Designing a nanobody against a TOG domain

The starting design is a 122-residue nanobody that the prediction cannot place on its target with any confidence. The target comes from an animal XMAP215/Dis1/CLASP TOG domain-containing protein. All structures and outcomes here are a model's predictions, and none comes from an experiment.

Target sequence: MAEEVDFNKLPLEERVQHKVWKARVSGYEGCVKHFKTIDDENSNEFSKYVSLLKKFVVDSNAVAQEKGLDAVLTFVECASPTISGRY

Starting nanobody: QVQLQESGGGLVQAGGSLRLSCAASGTSDDIILMGWYRQAPGKERELVASIVLKTLAIYADSVKGRFTISRDNAKNTVYLQMNSLKPEDTAVYYCAVIRLTRSPGRSIYFYWGQGTQVTVSS

The two are predicted to dock like this:
Amino acid sequence: MAEEVDFNKLPLEERVQHKVWKARVSGYEGCVKHFKTIDDENSNEFSKYVSLLKKFVVDSNAVAQEKGLDAVLTFVECASPTISGRY
Amino acid sequence: QVQLQESGGGLVQAGGSLRLSCAASGTSDDIILMGWYRQAPGKERELVASIVLKTLAIYADSVKGRFTISRDNAKNTVYLQMNSLKPEDTAVYYCAVIRLTRSPGRSIYFYWGQGTQVTVSS
């Protein structure tokens, strides 16, 4: 019985910080979907992930790295510049 | 094709300041990250600061409040202002650029500068 744990049942914040790279992939994919469902670009839901983004851009696993970058891109597209930083 | 030209490293006393710069030549439309990583002897390369999609600034906890990353979009150049430098900031600092191409398929390309030494003496 290979890894039967359903990572999709874990909170997103836990998944994106998980030691198992497949769980991090699940978390990043979940973040992409989650960020796209938020109507308010100033929502506190975006603020919860700001501190975690630095981990998304440096994932050591090649598959997870691409998914982490996808989540950061989605964050920047969906969240207001005030939350993502001003430039 | 992205080429990186970096400058600004050197030796400075603790509490001092340095400013690093890195100019990227080539297309900027598919560059998703410009920033700085560093590597001290015997340690893994770590993120110092980056700008994602020209808007999101991300900092390592150890430098937040002391370092400021900025970008001149017209020159496609990223700067790292390093204030209140500490001996533990001593490392080789690498400019980094990440491209994400979306056609014909997704590809991620990392480009690294040659590295510039920053040495902070006590």
């Amino acid at each position: 019985m290979a890894e039967e744990v359903d990572f999709n049942k874990l909170p997103l914040e836990e998944r994106v910080q998980h030691k198992v790279w497949k769980a991090r992939v699940s978390g990043y994919e979940g973040c992409v979907k989650h960020f796209k469902t938020i109507d308010d670009e100033n929502s506190n839901e975006f603020s919860k992930y700001v501190s975690l983004l630095k981990k998304f851009v440096v994932d050591s696993n090649a598959v997870a790295q691409e998914k982490g970058l996808d989540a950061v891109l989605t964050f920047v597209e969906c969240a207001s510049p005030t939350i993502s930083g001003r430039y | 094709q992205v080429q990186l030209q970096e400058s600004g490293g050197g030796l400075v006393q603790a509490g001092g300041s340095l400013r690093l710069s890195c100019a990227a030549s080539g297309t900027s439309d598919d560059i998703i990250l410009m920033g700085w990583y560093r590597q001290a002897p015997g340690k893994e390369r770590e993120l110092v600061a980056s700008i994602v999609l020209k808007t999101l600034a991300i900092y390592a906890d150890s430098v937040k409040g002391r370092f400021t990353i900025s970008r001149d979009n017209a020159k496609n150049t990223v700067y790292l202002q390093m204030n209140s430098l500490k001996p533990e900031d001593t490392a080789v600092y690498y400019c980094a650029v990440i491209r994400l191409t979306r056609s014909p398929g997704r590809s991620i390309y990392f480009y690294w500068g040659q590295g510039t030494q920053v040495t902070v003496s006590s």

Residues are numbered sequentially along each chain, not by an antibody scheme. Swaps are always in the binder. Each variant is made from, and compared with, the best design so far, called the template.

1. Are L56R and R102K likely to strengthen binding? No, they probably weaken it. The first puts a charge in place of a hydrophobic side chain in CDR2, while the second keeps a positive charge in CDR3. Neither design is reliably placed, so contacts cannot explain the loss. The starting design remains the template.

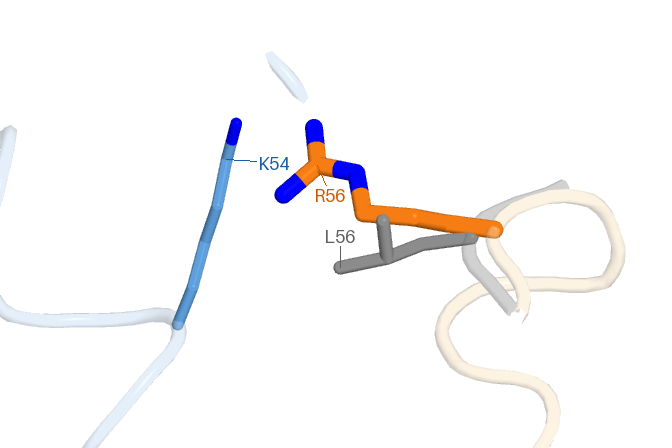
L56R near target Lys54, with the old side chain in gray, the new one in orange and the target's residues in blue. In every panel, a dashed line is a polar contact in that particular model; some don't hold up in repeat predictions, and the text doesn't count them.

2. Following A57P and I98D, how does the binder compare with the template? It is predicted to bind worse. Proline restricts the CDR2 backbone, and aspartate brings a charge to a hydrophobic position at the base of CDR3. Either could be costly, but the placement is still too uncertain to tell. Both are dropped.

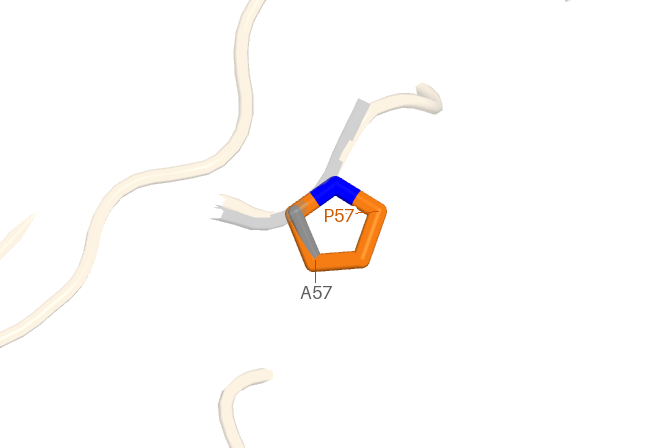
A57P, with no target residue close enough to be drawn.

3. What happens to affinity when R106Q and I108L are introduced? Predicted affinity falls. CDR3 loses a positive charge, and a side chain nearby changes its branching. There are no dependable contacts to interpret, and the template stays.

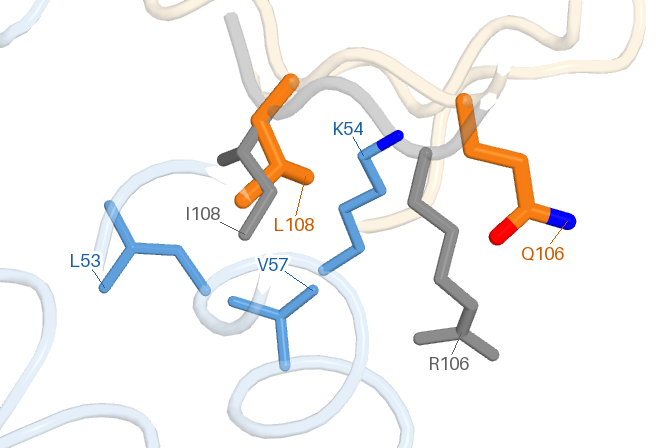
I108L and R106Q with target Leu53, Lys54 and Val57.

4. What do K54G and R106Y do to affinity? They are expected to lower it. Each removes a positive charge, leaving a flexible glycine in CDR2 and an aromatic ring in CDR3. The binder's position remains unresolved, as does the cause of the loss, and neither swap is kept.

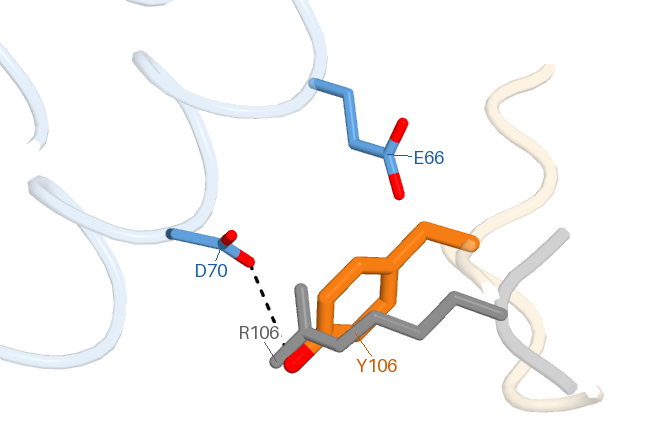
R106Y with target Glu66 and Asp70.

5. Are L56I and L100Q likely to strengthen binding? No, the prediction is for weaker binding. Isoleucine moves a branch closer to the CDR2 backbone, and glutamine makes a CDR3 position polar. With no trustworthy interface, neither can be singled out, and both are discarded.

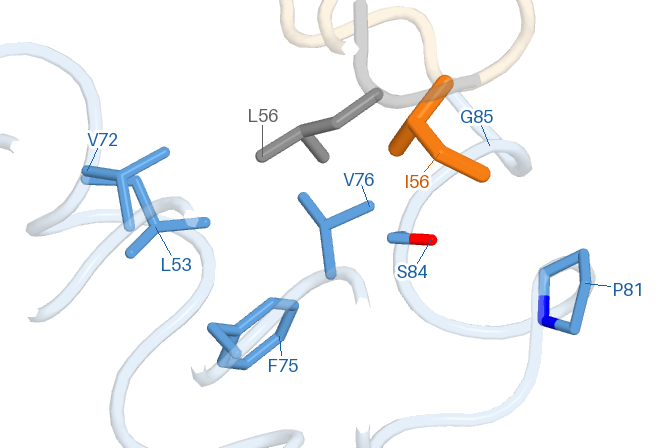
L56I with target Leu53, Val72, Phe75, Val76 and Ser84.

6. Following T55V and L100I, how does the binder compare with the template? Its modelled binding is comparable. Both swaps are conservative in size: a hydroxyl becomes a methyl in CDR2, and leucine becomes its isomer in CDR3. The binder still finds no definite site, and the template is unchanged.

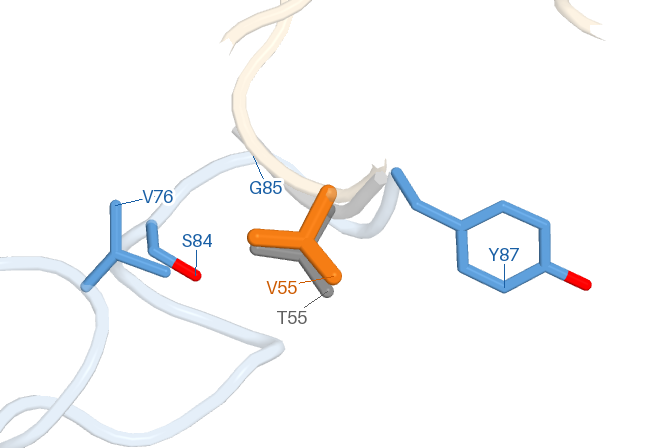
T55V with target Val76, Ser84, Gly85 and Tyr87.

7. What happens to affinity when L33V and L56D are introduced? Computed affinity falls. A CDR1 side chain shortens, and a hydrophobic CDR2 position turns acidic. Every variant so far that replaces binder Leu56 does worse, though each carries another swap and none has a reliable placement. The template stands.

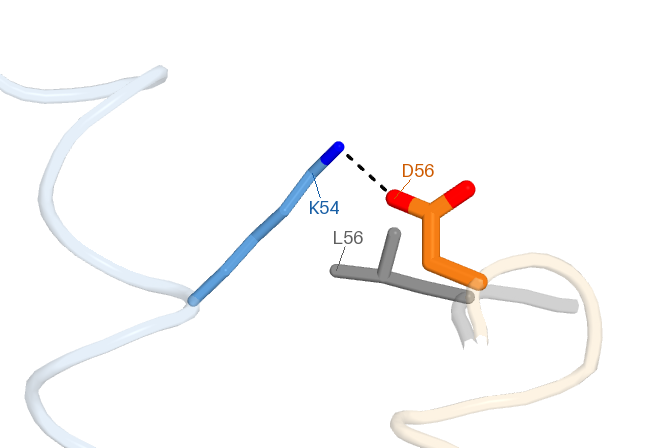
L56D near target Lys54.

8. What do T55R and R106P do to affinity? They raise it in the prediction. The binder now settles on a defined site. Its Arg55, in CDR2, lies against target Val76 and Pro81 and hydrogen-bonds to the backbone of Val76, while its Pro106, in CDR3, rests on target Asp70.

Arginine offers a long stem for nonpolar contact and a tip that donates hydrogen bonds, and proline may steady the loop. Their shares of the gain cannot be separated. This variant becomes the template.

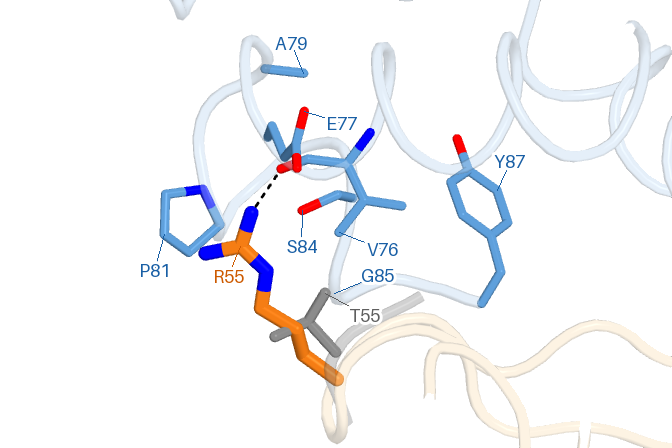
T55R with target Val76, Glu77, Pro81, Ser84 and Tyr87.

9. Are A57V and R102L likely to strengthen binding? No, they probably weaken it greatly. In the template, binder Ala57 only grazes target Tyr87. Binder Arg102 does much more, forming salt bridges with target Asp70 and Glu77, hydrogen-bonding to Thr74 and the Asp70 backbone, and leaning on Leu73.

Leucine cannot make those polar contacts, which may be why the placement becomes uncertain again, though the bulkier valine could also contribute. Both swaps are dropped.

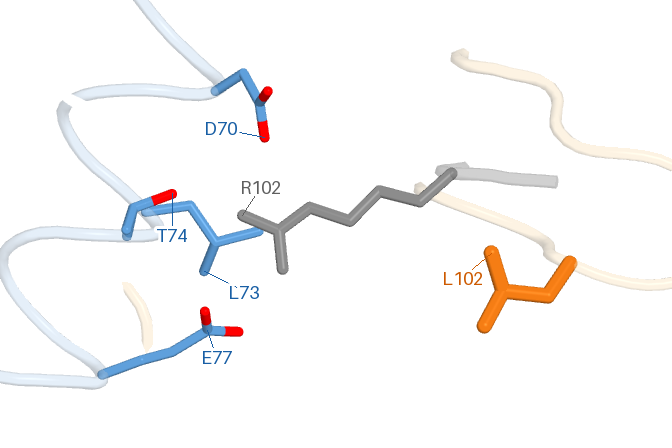
R102L with target Asp70, Leu73, Thr74 and Glu77.

10. Following V52F and L53F, how does the binder compare with the template? It is predicted to bind far worse. These CDR2 residues cover a hydrophobic stretch of helix, with binder Val52 on target Val72 and Val76, and binder Leu53 on target Leu73 and Val76. The variant has no reliable placement, which suggests that the rings together are too bulky for a close fit. The template stays.

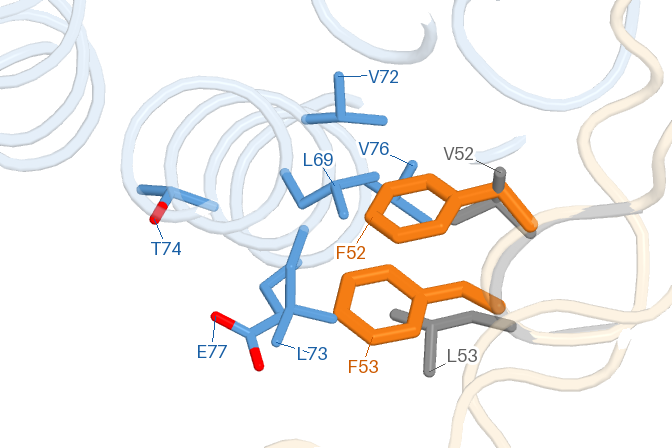
L53F and V52F with target Val72, Leu73 and Val76.

11. What happens to affinity when I32W and L56I are introduced? Modelled affinity falls sharply. In the template, binder Ile32 in CDR1 touches target Leu73, and binder Leu56 nestles against target Val76, Ser84 and Tyr87. The variant no longer docks convincingly. Tryptophan may crowd the helix, or isoleucine may have the wrong shape, as variant 5 also hints. Neither is kept.

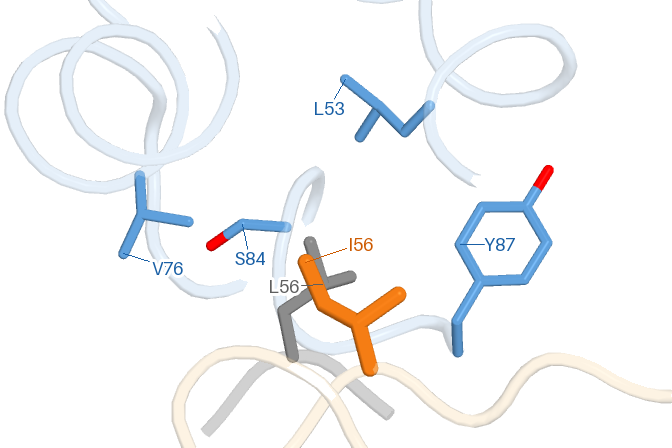
L56I with target Leu53, Val76, Ser84 and Tyr87.

12. What do A57L and I58L do to affinity? They are predicted to lower it. Binder Ala57 sits at the edge of target Tyr87, and binder Ile58 lies against target Leu53 and Lys54. After the swaps, the binder's position is in doubt. As in variant 9, a larger side chain at position 57 accompanies a loss, so space there may be limited, but neither variant isolates it. The template is unchanged.

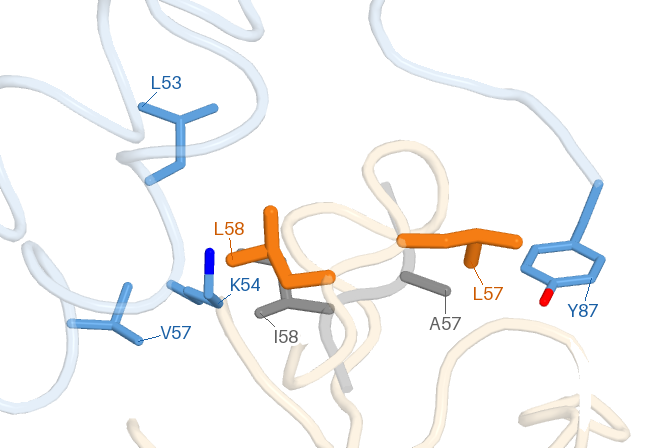
I58L and A57L with target Leu53, Lys54, Val57 and Tyr87.

13. Are S107K and I108W likely to strengthen binding? Yes, likely. In CDR3, Ser107 only brushes target Glu66, and the lysine replacing it makes no lasting contact. Binder Ile108 touches target Gln65, Glu66 and Leu69, whereas Trp108 spreads across Glu66, Leu69, Asp70 and Leu73 and hydrogen-bonds to Asp70. A broad ring with an NH donor plausibly suits this mix of hydrophobic and acidic residues, although the swaps are not tested apart.

Elsewhere, binder Leu33 meets target Val57, binder Tyr37 hydrogen-bonds to the backbone of that valine, and binder Leu47 meets target Lys54. Binder Leu100 leaves target Leu69, and binder Arg102 gives up both its salt bridge to target Asp70 and its contact with Leu73. This variant becomes the template.

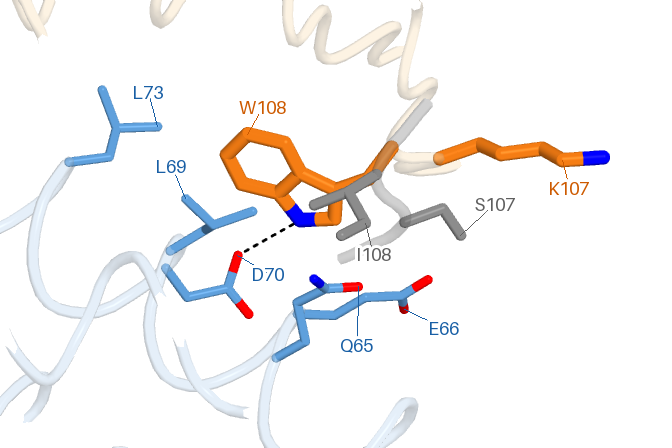
I108W and S107K with target Gln65, Glu66, Leu69, Asp70 and Leu73.

14. Following I58L and I98N, how does the binder compare with the template? It is predicted to bind far better. Binder Leu58 meets the same target residues as the isoleucine, Leu53 and Lys54. Binder Asn98 has only a faint contact with target Leu69, where Ile98 sat firmly, and binder Leu33 now reaches that leucine. The hydrogen bonds from binder Tyr37 to target Val57 and from binder Arg55 to target Ser84 disappear, as does binder Ala57's contact with target Tyr87.

These contacts do not account for so large a gain. The presence of I58L here does suggest that A57L was the problem in variant 12, though the templates differ. Both swaps enter the template.

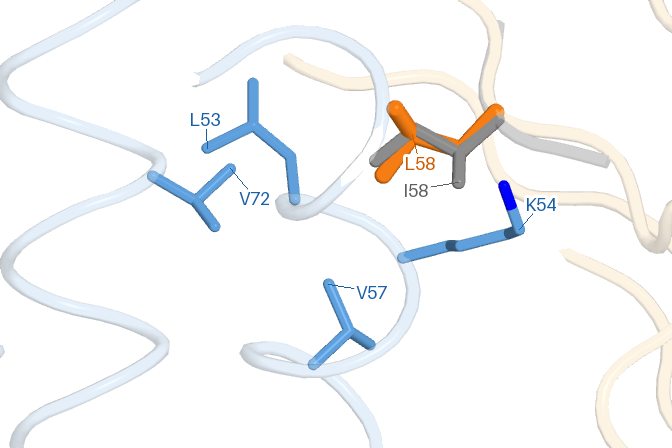
I58L with target Leu53, Lys54, Val57 and Val72.

15. What happens to affinity when Y59F and L100R are introduced? Predicted affinity holds steady. Binder position 59, in CDR2, skims target Lys54 with or without its hydroxyl. Binder Leu100 hardly reaches target Leu73, while Arg100 lies against it and forms a salt bridge with target Asp70. The bridge brings no evident net benefit, perhaps because pairing charges means giving up their contact with water. The template stays.

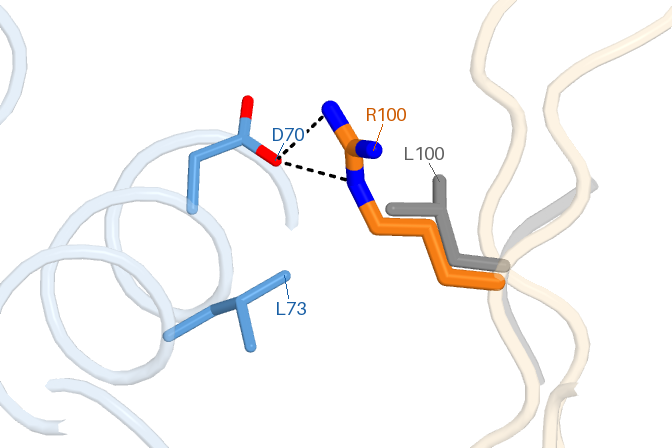
L100R with target Asp70 and Leu73.

16. What do L56W and W108I do to affinity? They lower it greatly in the model. In the template, binder Leu56 fits against target Phe75, Val76 and Ser84, while binder Trp108 covers target Glu66 and Leu69 and hydrogen-bonds to Asp70. The variant loses its defined placement. It may overfill one site while giving up a ring and a hydrogen bond at the other. Both swaps are discarded.

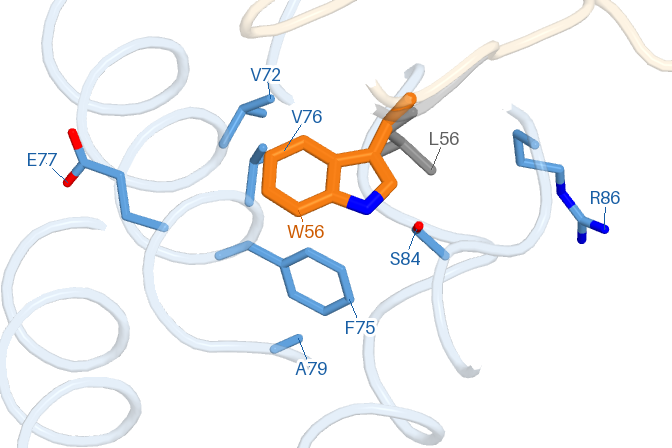
L56W with target Val72, Phe75, Val76 and Ser84.

17. Are K54N and Y59F likely to strengthen binding? No, they are probably neutral. Binder Lys54 rests on target Tyr87, a contact that the shorter asparagine does not sustain. Binder Phe59 keeps the tyrosine's light touch on target Lys54 and also brushes Tyr87. Together with variant 15, this suggests that neither the binder's lysine nor the hydroxyl at position 59 is essential. The template is unchanged.

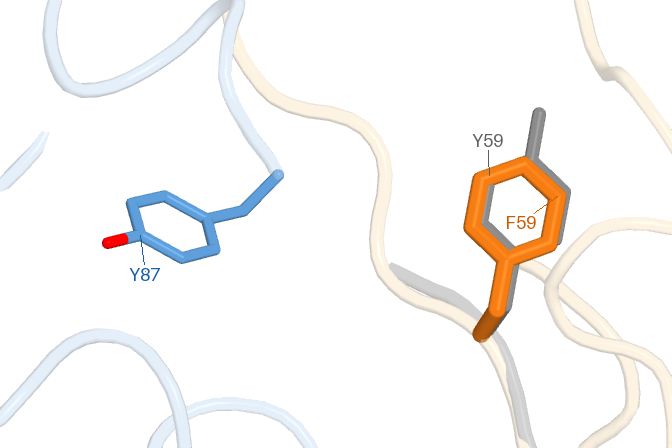
Y59F with target Tyr87.

18. Following L53Y and L58N, how does the binder compare with the template? It is expected to bind far worse. Binder Leu53 lies on target Leu73 and Val76, but tyrosine there scarcely reaches Val76. Binder Asn58 keeps contact with target Lys54 and loses target Leu53. Binder Leu56 picks up that leucine, while binder Leu47 parts from target Lys54. Poorer hydrophobic contact at both swapped positions is a plausible cause, and neither swap is kept.

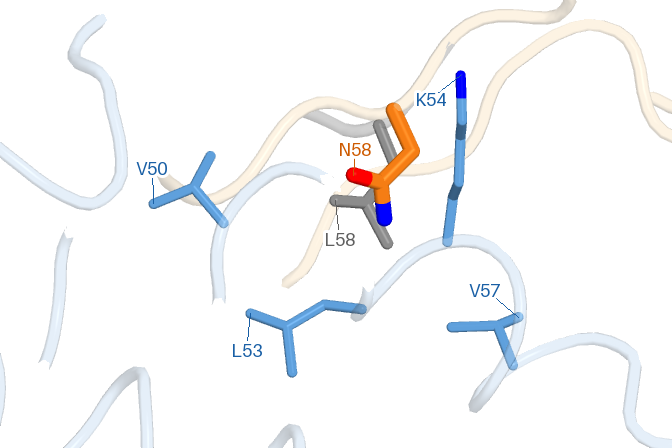
L58N with target Val50, Leu53, Lys54 and Val57.

The best design overall is variant 14, carrying T55R, I58L, I98N, R106P, S107K and I108W. It is predicted to bind far better than the starting design, and its interface is modelled with confidence.

Final nanobody: QVQLQESGGGLVQAGGSLRLSCAASGTSDDIILMGWYRQAPGKERELVASIVLKRLALYADSVKGRFTISRDNAKNTVYLQMNSLKPEDTAVYYCAVNRLTRSPGPKWYFYWGQGTQVTVSS

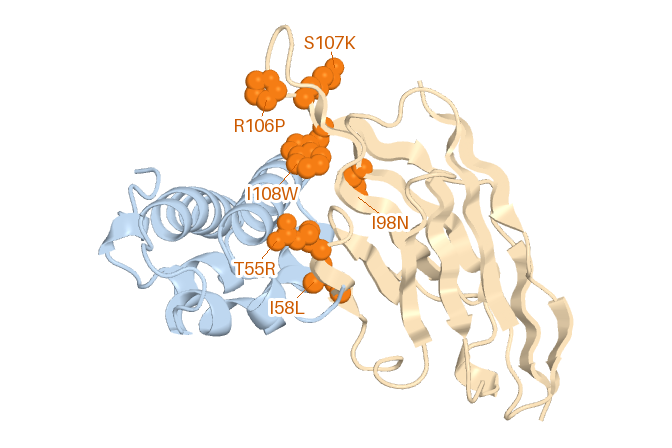
The final complex, with the target in pale blue, the binder in pale orange and side chains that differ from the start as orange spheres.

The predictions favor a binder that covers the target's mainly helical, hydrophobic surface with moderately sized aliphatic side chains, mostly from CDR2. Binder Val52, Leu53 and Leu56 surround target Val76 and extend to Val72, Leu73 and Phe75. Binder Leu58 covers target Leu53 and Lys54, and binder Leu33 spans target Val57 and Leu69.

Around this core, the predictions favor a long arginine at binder position 55, against target Val76 and Pro81, and a tryptophan at 108 that covers target Leu69 and hydrogen-bonds to Asp70. Binder Phe110 adds contact with target Gln65 and Leu69, and binder Ile51 with target Tyr87. The framework helps too: its Tyr37 and Leu47 meet target Val58, and its Asp61 forms a salt bridge with target Lys54, although binder Lys64 puts a like charge nearby.

Binder positions 54, 59 and 100 appear tolerant of the swaps tried on the final template. The predictions disfavor aromatic rings at 52 and 53, replacing Leu56, enlarging Ala57 and placing a polar residue at 58, with the caution that each was tried only alongside another swap.